# Designing a Minibinder Against a Helix-Turn-Helix Domain Protein

How can one small protein satisfy a surface that asks for several kinds of chemistry at once? The target is an HTH cro/C1-type domain-containing protein; domains of this family typically bind DNA. The site mixes lysines and arginines that call for negative charge, small and greasy residues that call for close nonpolar contact, and exposed backbone that calls for hydrogen bonds. The binder is an 89-residue minibinder made of helices joined by loops.

Every structure here, and every stated effect on binding, comes from a structure prediction model and not from a laboratory test.

Target sequence: MALRNEPTARQMRLATELRRLRDAAGVTGREAASSLGVSAAQISQIEKALAGVSEKRLRAMAANYACTDTELIDALVTMATDRTHGWWEDYQERLPTPYLDLAELEYHASRRWDVDFLHIPGLLQTEDYARALFSYVNSEFPQHEVDLRVEHRMKRRVIIERSDPIPYEAVIHEAALRIRVSDRSATRAQFARIQALSEADHVTVRVIPFDLDGFAGAGSAMVYAGGPVPKLDTVVRDGPHGTVFIDAEAQLVRFRTLFRRLESVSLDPERSRDFIHMLAKEL

Starting design: MLFDIDDEEFLRYLKRFIRLVDDDDDLDYERFRRKLRRFFRRHFRRLGFDDDSEEDFERFYRYFRYDYFHYSQYDDDEEYLEFLRELRR

Computed backbone of the complex, before any changes:
């Protein structure tokens, strides 16, 4: 039985969304507790993901908060009652918790967008590319730590490779294609994988070329995971200070707008494949 | 079960701890952990655990925390006990 010392990002998301519903209703924790016949401590614990919540209680909370968004409520109930044991739980205590949380988020996603400027997006990586990247970035790690990260990265690809894959779009800057994390042979294999995947109906790959007037960039890479409803979308960003899961609606709107801008200046999928093919020939 | 306690006995400990913290409406993870360590020392020492062992407490904490979270997902004790029986299979 896989266990965590801290709540998962998914558990925290449910807790946060329940608190948001209470705040939007202008209901205090004490008022909610009184109306629901529970202690204020129990409301607080649910809203901090110290305690889970049953379907019956969740629906009673939503009704008490006058929430009429039935699709959101049904999605939250699914989050509260889902007991799926996912493949990422086998990495409990073997990998840092953000690795498990990312895999769980992706597993439950309805769609995904990647933006990357300096590296090939993880779902498109070959094993050799991923190994070279983890070995370079984590050069201080013993080999078995690198092996775990590569294994985890390869297993994540299931969301676009299984029989019922999610829609996936990647916007990749030319810089990421030109940085050779390993050697020319590995780079050629990496490009071939991207081209093969991009021919699937559910996979869209677009390239932003260097040869583009007026492009100022977008800061850094992002992962956009679609939830079961738009209010449950999530943005994931990695940085030197750790992985951040972003879920506030105003921020989600900004990231969706950013993605659309990047998409609008990128090459269409066919031209993007031709561009990658040209780069492969230069190797 | 991790500690050779039957499911119904374990559920009684969960409910005791729930009552212990039910008056703390500002409980966070640090206080939860601290209160649970005291609870562990008081009630689980007789089961052969070293109450000064960080390793024994960490194993206990992980299992108790998991069950504490999931117990609240069930509307009654029998539903929760059925969940535990499914886990043992």
């Amino acid at each position: 039985m896989a266990l965590r010392n801290e709540p998962t990002a998914r558990q925290m998301r449910l807790a946060t969304e329940l608190r948001r519903l209470r705040d939007a209703a202008g209901v205090t924790g004490r008022e909610a507790a009184s109306s629901l016949g529970v202690s204020a401590a129990q409301i607080s614990q649910i809203e901090k993901a110290l305690a889970g919540v049953s379907e019956k209680r969740l629906r009673a909370m939503a009704a008490n908060y006058a929430c009429t968004d039935t699709e959101l409520i049904d999605a939250l109930v699914t989050m509260a009652t889902d007991r799926t044991h996912g493949w990422w739980e086998d990495y409990q205590e073997r990998l840092p918790t953000p690795y498990l949380d990312l895999a769980e988020l992706e597993y439950h996603a309805s769609r995904r967008w990647d933006v990357d400027f300096l590296h090939i997006p993880g779902l498109l990586q070959t094993e050799d590319y991923a190994r070279a990247l983890f070995s370079y970035v984590n050069s201080e790690f013993p080999q078995h730590e690198v092996d775990l990260r590569v294994e985890h990265r390869m297993k994540r690809r299931v969301i676009i490779e299984r029989s019922d894959p999610i829609p996936y779009e990647a916007v990749i800057h030319e810089a990421a294609l030109r940085i050779r994390v390993s050697d020319r042979s590995a780079t050629r294999a990496q490009f071939a994988r991207i081209q093969a995947l991009s021919e699937a109906d559910h996979v869209t790959v677009r390239v932003i070329p260097f040869d583009l007037d007026g492009f100022a960039g977008a800061g850094s890479a992002m992962v956009y995971a679609g939830g079961p409803v738009p209010k449950l979308d999530t943005v994931v960003r990695d940085g030197p200070h750790g992985t951040v899961f972003i879920d506030a609606e105003a921020q989600l709107v900004r990231f969706r707008t950013l993605f659309r801008r990047l998409e609008s200046v990128s090459l269409d999928p066919e031209r993007s494949r031709d561009f990658i093919h040209m780069l492969a020939k230069e190797l | 079960m991790l500690f050779d306690i039957d499911d119904e006995e374990f559920l009684r400990y969960l409910k005791r701890f729930i009552r212990l913290v039910d008056d703390d409406d500002d409980l966070d993870y640090e206080r939860f952990r601290r209160k649970l360590r005291r609870f562990f020392r008081r009630h689980f020492r007789r089961l052969g655990f070293d109450d000064d062992s960080e390793e024994d407490f960490e194993r206990f904490y992980r299992y108790f925390r998991y069950d504490y979270f999931h117990y609240s997902q069930y509307d009654d004790d029998e539903e929760y006990l059925e969940f535990l029986r499914e886990l043992r299979r």

In each trial, one or more swaps are made on the current lead, and the result is compared with that lead.

## Helix 3 and the loops around it

Q: Trial 1 combines D22A, in binder helix 1, with D75N, in the loop after helix 3. Asp22 hydrogen-bonds to target Ser39; Asp75 hydrogen-bonds to target Ser54 and lies against target Lys56. What happens when both acids go?

A: The double swap is far inferior by the score, so the current lead stays. Ala22 still reaches Ser39, but through its backbone, while Asn75 only grazes Lys56 and loses Ser54. Binder Gln73 also loses its contact with target Val53. A likely reason is the loss of negative charge beside a lysine, though the two swaps are not separated.

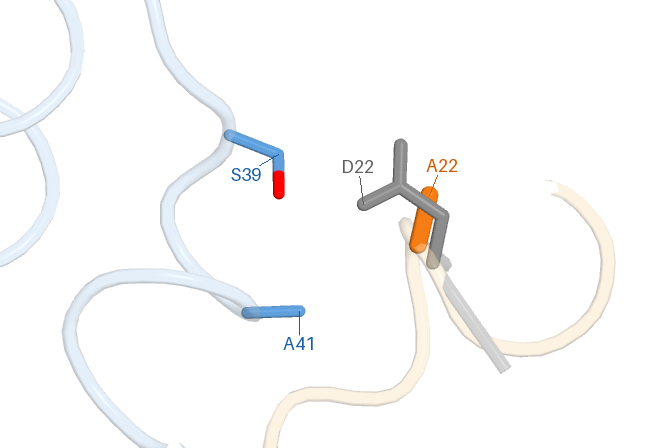
Close-up of D22A with target residues Ser39 and Ala41; the old side chain is gray, the new one orange and the target blue. These views use one predicted model apiece and draw its polar contacts as dashes; the text counts only contacts that most of the models share.

Q: Trial 2 changes two helix 3 positions, R65E and F69M. Arg65 hydrogen-bonds to the backbone of target Ala49. Phe69 sits against target Gln11, Ala49, Ala51 and Gly52, and its backbone pairs with that of Gly52. Can a reversed charge and a flexible, non-aromatic side chain serve here?

A: There is a large predicted loss. The model no longer settles on a binding position, so no new contacts can be read. Losing the flat aromatic ring and reversing the charge may both contribute.

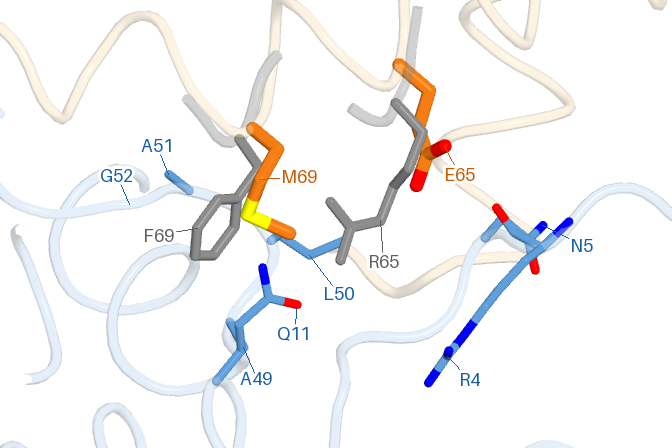
Close-up of F69M and R65E, with target residues Arg4, Asn5, Gln11, Ala49, Leu50, Ala51 and Gly52.

Q: Trial 3 pairs D28R, in the loop between helices 1 and 2, with D75Q. Asp28 only brushes target Leu50; Asp75 holds Ser54 and Lys56 as before. How does the pair fare?

A: Predicted binding is greatly reduced, again without a dependable placement of the binder. Gln75, like Asn75, is neutral, which fits a need for negative charge near Lys56. D28R also adds a positive charge, and its share is unknown.

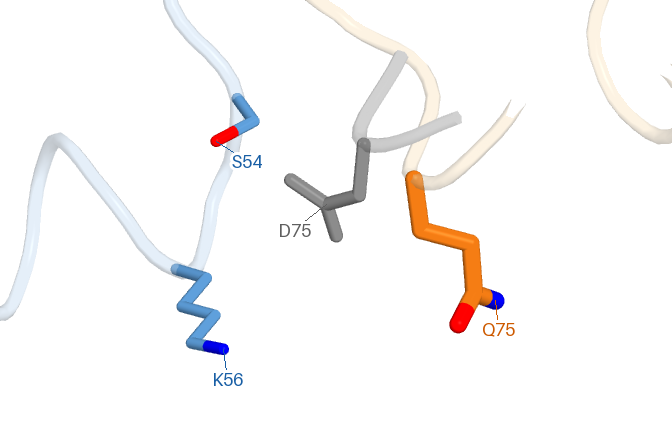
Close-up of D75Q with target residues Ser54 and Lys56.

Q: Trial 4 makes Y68A and S72P, both in helix 3. Tyr68 hydrogen-bonds to target Gln45 and covers target Leu50. Ser72 touches target Ala51 and Gly52, and its backbone pairs with that of target Ser54. What do a tiny side chain and a proline do?

A: The result is far inferior by the score, and the predicted complex loses its definition. Alanine has neither the ring nor the hydroxyl of tyrosine, and proline cannot donate a backbone hydrogen bond. Either could plausibly hurt.

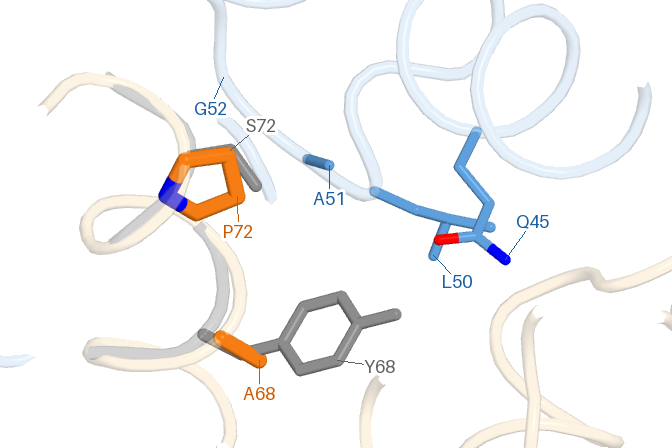
Close-up of S72P and Y68A, with target residues Gln45, Leu50, Ala51 and Gly52.

## The core of helix 3 and its neighbors

Q: Trial 5 tests V21Q in helix 1 and R62K in helix 3. Val21 lightly touches target Ala41 and Gln45; Arg62 forms a salt bridge with target Glu93. Does a lysine do the arginine's job?

A: A plain predicted loss follows. Lys62 keeps the salt bridge and rests against target Leu3 and Asn5, and Gln21 makes the same light touches as valine. Binder Tyr66 loses target Met1, but the contacts do not clearly explain the result.

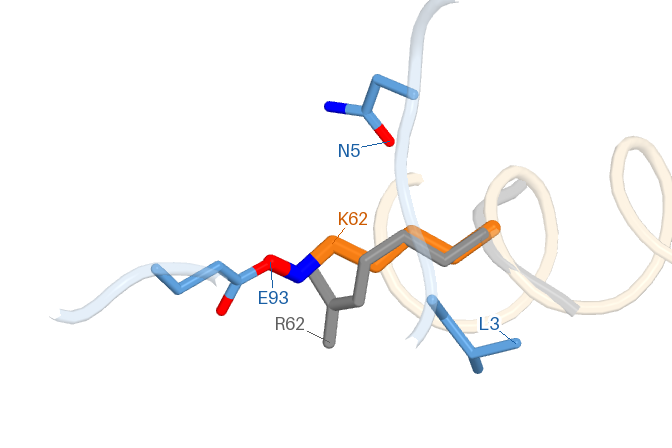
Close-up of R62K with target residues Leu3, Asn5 and Glu93.

Q: Trial 6 joins F69Y, in helix 3, with L87E, in helix 4. Phe69 fills the Gln11, Ala49, Ala51 and Gly52 surface; Leu87 has no steady target contact. What do a hydroxyl and an acid add?

A: The pair is superior by the score and becomes the current lead. Tyr69 keeps every contact of the phenylalanine, including the backbone pairing with Gly52. Glu87 gains a hydrogen bond to target His85, which leucine's nonpolar side chain cannot make. That may help, but the swaps arrive together.

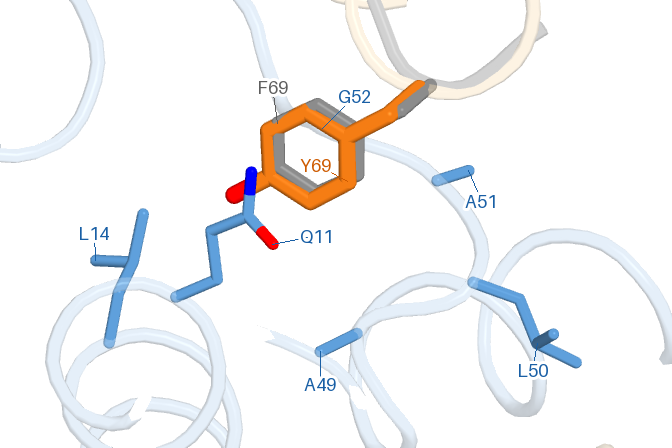
Close-up of F69Y with target residues Gln11, Leu14, Ala49, Leu50, Ala51 and Gly52.

Q: Trial 7 changes three helix 3 positions: R65F, Y69V and Q73H. In the current lead, Arg65 skims target Pro7, Gln11 and Ala49, and Tyr69 sits as described. Gln73 touches target Gly52 and Val53 and hydrogen-bonds to the backbone of target Ala80. Does the helix tolerate all three?

A: By the score, this is far inferior, and the model finds no reliable arrangement of the two proteins. Valine is smaller than tyrosine and has no ring, so it probably covers less of the surface around Gly52. The other two swaps may matter as well.

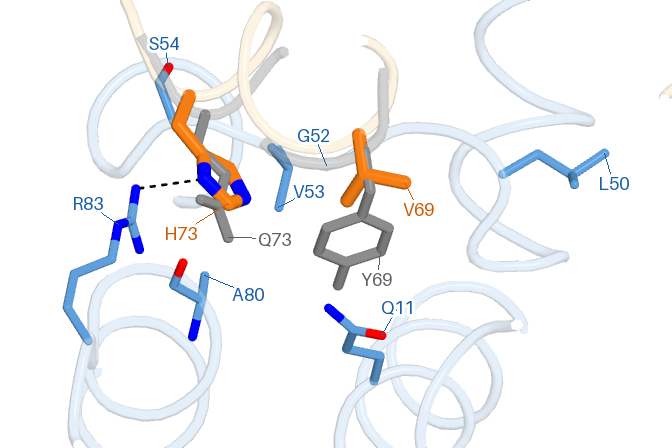
Close-up of Y69V and Q73H, with target residues Gln11, Leu50, Gly52, Val53, Ser54, Ala80 and Arg83.

## The first loop and the aromatic patch

Q: Trial 8 makes L27E in the loop after helix 1, with E58Q and Y68L in helix 3. Leu27 lies against target Gln45 and Leu50, and its backbone hydrogen-bonds to Lys48. Glu58 has no steady contact; Tyr68 holds Gln45 and Leu50. What changes?

A: The predicted loss is large. Glu27 only skims target Ser44, Lys48 and Leu50, Gln58 brushes Asn5, and Leu68 has no steady contact. Binder Tyr29 shifts its hydrogen bond from the backbone of Ala49 to that of Lys48, while the backbone bonds of Asp25 to Ser44 and Ser72 to Ser54 disappear. A charged side chain is probably a poor match for Leu50.

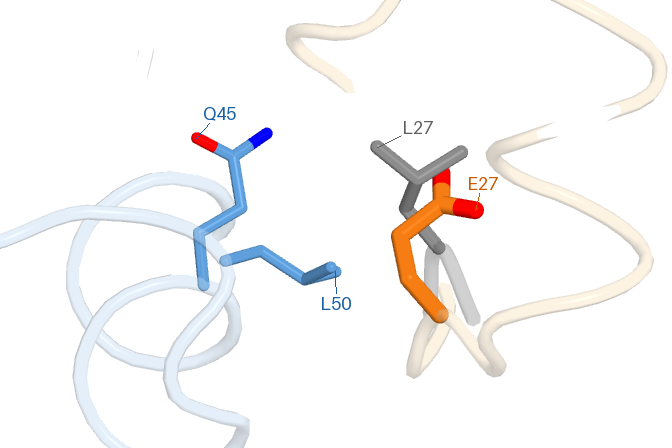
Close-up of L27E with target residues Gln45 and Leu50.

Q: Trial 9 tests D25Q in the first loop and Y61L in helix 3. Asp25 forms a salt bridge with target Arg30, touches target Ala40 and hydrogen-bonds through its backbone to Ser44. Tyr61 rests on target Asn5. Are charge and ring needed?

A: Predicted binding is reduced. Gln25 keeps Ala40 and Ser44 and adds Ala41, but a neutral side chain cannot keep the salt bridge, a plausible cost. Leu61 still covers Asn5. Elsewhere, binder Tyr29, Glu58 and Arg62 gain hydrogen bonds to Asn5, while Asp26 loses its salt bridge with Lys48 and Tyr29 loses Pro7 and the Ala49 backbone.

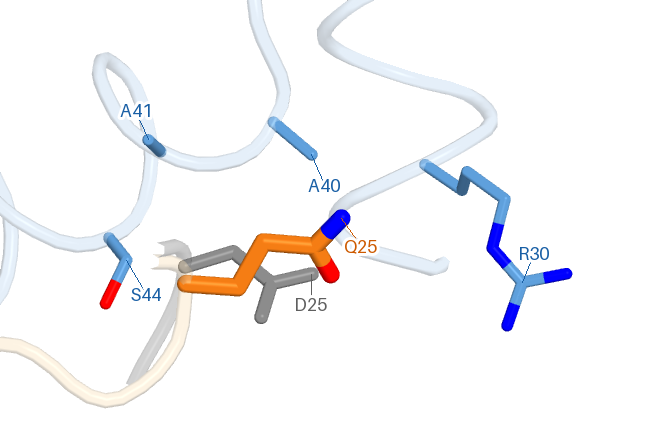
Close-up of D25Q with target residues Arg30, Ala40, Ala41 and Ser44.

Q: Trial 10 places two lysines, D26K in the first loop and E58K in helix 3. Asp26 forms a salt bridge with target Lys48; Glu58 has no steady contact. What follows from reversing both charges?

A: The pair is inferior by the score. Neither lysine makes steady contact, though binder Arg65 gains contact with target Leu50 and a hydrogen bond to its backbone. Like charges repel, so Lys26 is likely unwelcome near Lys48.

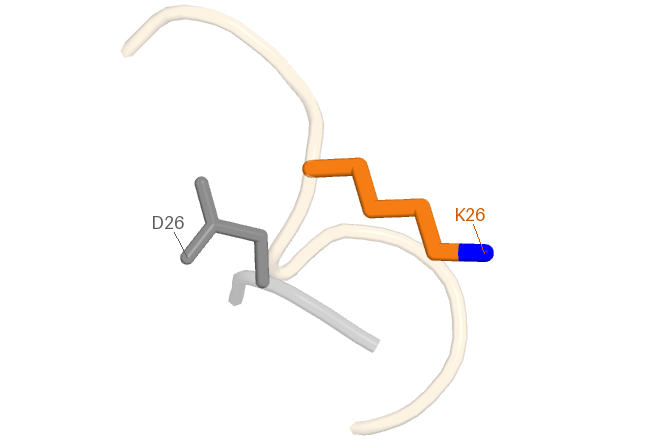
Close-up of D26K, with the old binder laid onto the new pose and no target residue close enough to be drawn.

Q: Trial 11 combines F32L in helix 2, Y66F in helix 3 and E87K in helix 4. Phe32 covers target Leu50, Tyr66 grazes target His85, and Glu87 hydrogen-bonds to His85. How do these swaps fare together?

A: They bring a plain predicted loss. Leu32 merely brushes Leu50 and Lys87 merely brushes Met1, whereas Phe66 gains Met1 and Leu3. Binder Asp25 and Arg65 gain hydrogen bonds to target backbone, at Ala41 and at Ala49 and Leu50 respectively, but Asp26 loses Lys48. Leucine's lack of a ring may explain the thinner cover at Leu50.

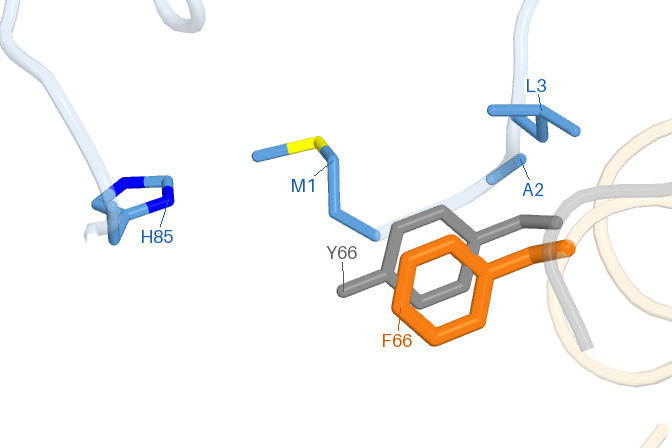
Close-up of Y66F with target residues Met1, Ala2, Leu3 and His85.

Q: Trial 12 makes D22E in helix 1, Y29H in helix 2 and Y69W in helix 3. Asp22 hydrogen-bonds to Ser39. Tyr29 touches target Pro7 and Leu50 and hydrogen-bonds to the backbone of Ala49. Tyr69 fills the Gly52 surface. Is a larger ring at 69 an advantage in this company?

A: The trio is far inferior by the score. Glu22 reaches Ser39 through its backbone, His29 keeps Pro7 and Leu50 but bonds to the backbone of Lys48, and Trp69 loses only Ala49. Asp26 loses Lys48, Ser72 loses its pairing with Ser54, and Asp25 trades Ala40 for the Ala41 backbone. These changes do not fully explain so large a drop.

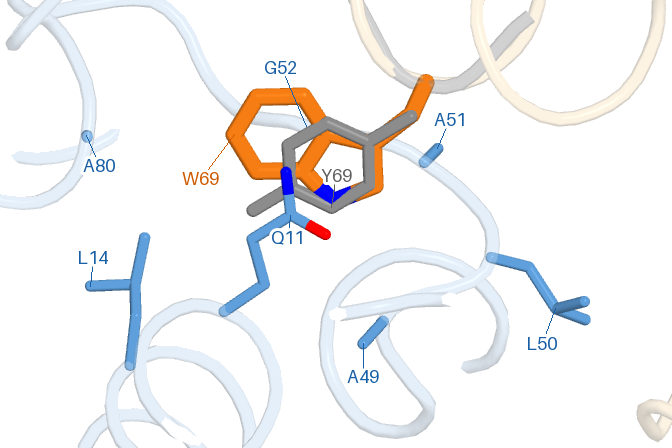
Close-up of Y69W with target residues Gln11, Leu14, Ala49, Leu50, Ala51, Gly52 and Ala80.

## The outer edges, from helix 2 to helix 4

Q: Trial 13 makes Y29H in helix 2, Y74F in the loop after helix 3 and F83W in helix 4. Tyr29 has the contacts just described. Tyr74 touches and hydrogen-bonds to target Arg83, which Phe83 of the binder also touches. What does this aromatic reshuffle do?

A: There is a predicted gain, and the trio becomes the current lead. His29 keeps Pro7 and Leu50 and bonds to the Lys48 backbone. Phe74 gives up the hydrogen bond but stays against Arg83, as does Trp83. Binder Arg65 gains target Glu6. Aromatic rings suit a positively charged arginine, a possible reason, though no swap is isolated.

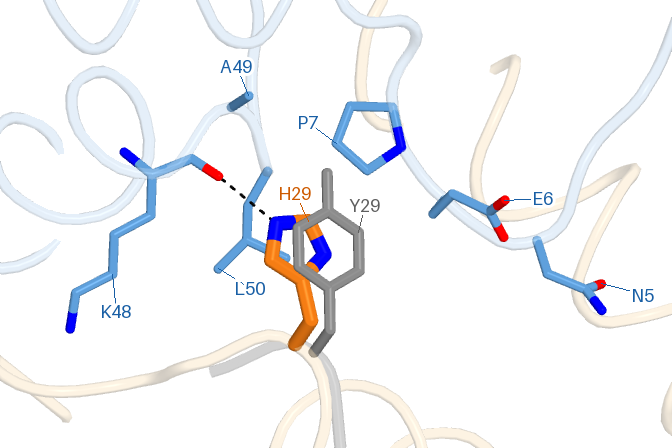
Close-up of Y29H with target residues Asn5, Glu6, Pro7, Lys48, Ala49 and Leu50.

Q: Trial 14 tests F32L in helix 2 with Y63R and R65Y in helix 3. Phe32 covers Leu50 and Tyr63 covers target Leu3. Arg65 touches Glu6 and hydrogen-bonds to the backbones of Arg4 and Glu6. What does the exchange of ring and charge do?

A: Predicted binding is reduced. Leu32 and Arg63 barely meet their leucines, while Tyr65 rests on Glu6 and Pro7 and hydrogen-bonds to the Ala49 backbone. Asp26 again loses Lys48. A charged arginine is probably a weaker partner for Leu3 than a tyrosine ring.

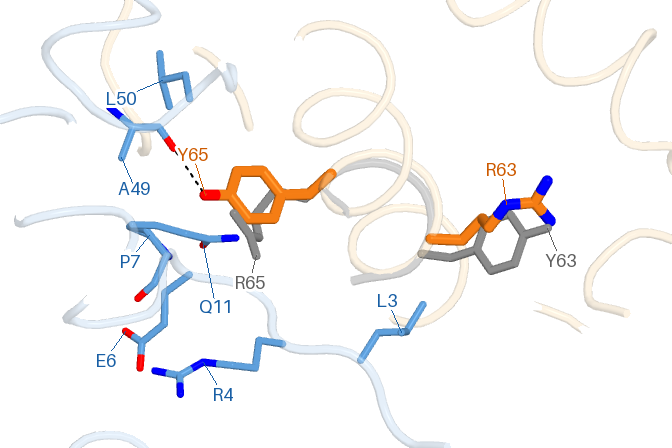
Close-up of R65Y and Y63R, with target residues Leu3, Arg4, Glu6, Pro7, Gln11, Ala49 and Leu50.

Q: Trial 15 makes D25K and D26E in the first loop and Y61F in helix 3. Asp25 touches Ala40 and bonds to Ser44 through its backbone, Asp26 pairs with Lys48, and Tyr61 touches Asn5 and hydrogen-bonds to its backbone. Do these swaps matter?

A: Predicted binding is essentially unchanged, and the current lead stays. Lys25 keeps Ala40 and Ser44 and adds Ala41; Glu26 only brushes Lys48; Phe61 keeps Asn5 but not the hydrogen bond. Asp22 gains a backbone bond to Ser39. Small gains and losses may cancel.

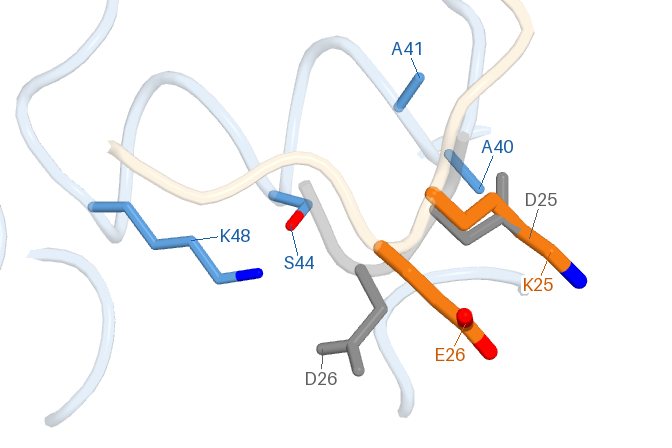
Close-up of D25K and D26E, with target residues Ala40, Ala41, Ser44 and Lys48.

The best design overall is the lead from trial 13, which carries F69Y, L87E, Y29H, Y74F and F83W. It is far superior to the starting design by the score.

Final design: MLFDIDDEEFLRYLKRFIRLVDDDDDLDHERFRRKLRRFFRRHFRRLGFDDDSEEDFERFYRYFRYDYYHYSQFDDDEEYLEWLREERR

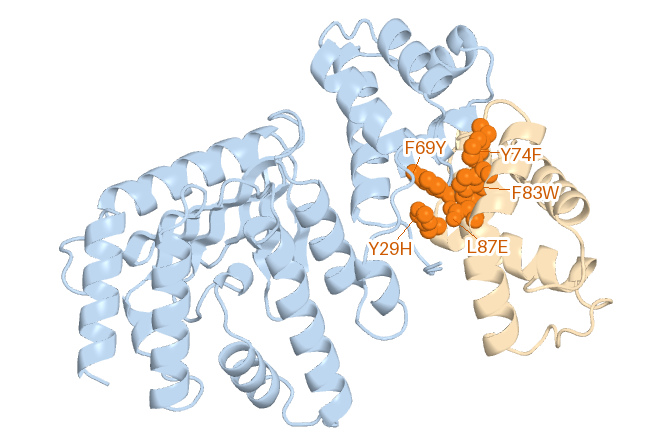
The whole final complex, with the target pale blue, the binder pale orange and the side chains that differ from the start shown as orange spheres.

## What this target wants from a binder

The predictions favor a helix 3 rich in aromatic residues. At binder position 69, tyrosine is in the best design; methionine, valine and tryptophan all appear in trials with large losses, so a ring alone does not guarantee success. Tyrosine is also favored at 68, where it serves both Gln45 and Leu50, and alanine and leucine do poorly. Phenylalanine at 32 and leucine at 27 cover Leu50, and tyrosine at 63 covers Leu3.

Charge needs placing with care. The predictions favor aspartate at 75, near Ser54 and Lys56, over neutral asparagine or glutamine. An acid at 26 suits Lys48 better than lysine does, and glutamate at 87 suits His85. Arginine is favored at 65, where glutamate, phenylalanine and tyrosine all sit in losing combinations. Near Arg83, phenylalanine at 74 and tryptophan at 83 belong to the best design.

Some positions look forgiving: lysine at 25 and phenylalanine at 61 come through together without a predicted loss. Histidine at 29 appears in both a large loss and a gain, so its effect depends on its company or is masked by it.

What the predictions disfavor is proline at 72, a charge facing Leu50 or Leu3, and a positive charge facing Lys48. Since every trial combines swaps, these remain leads to test one at a time, not settled rules.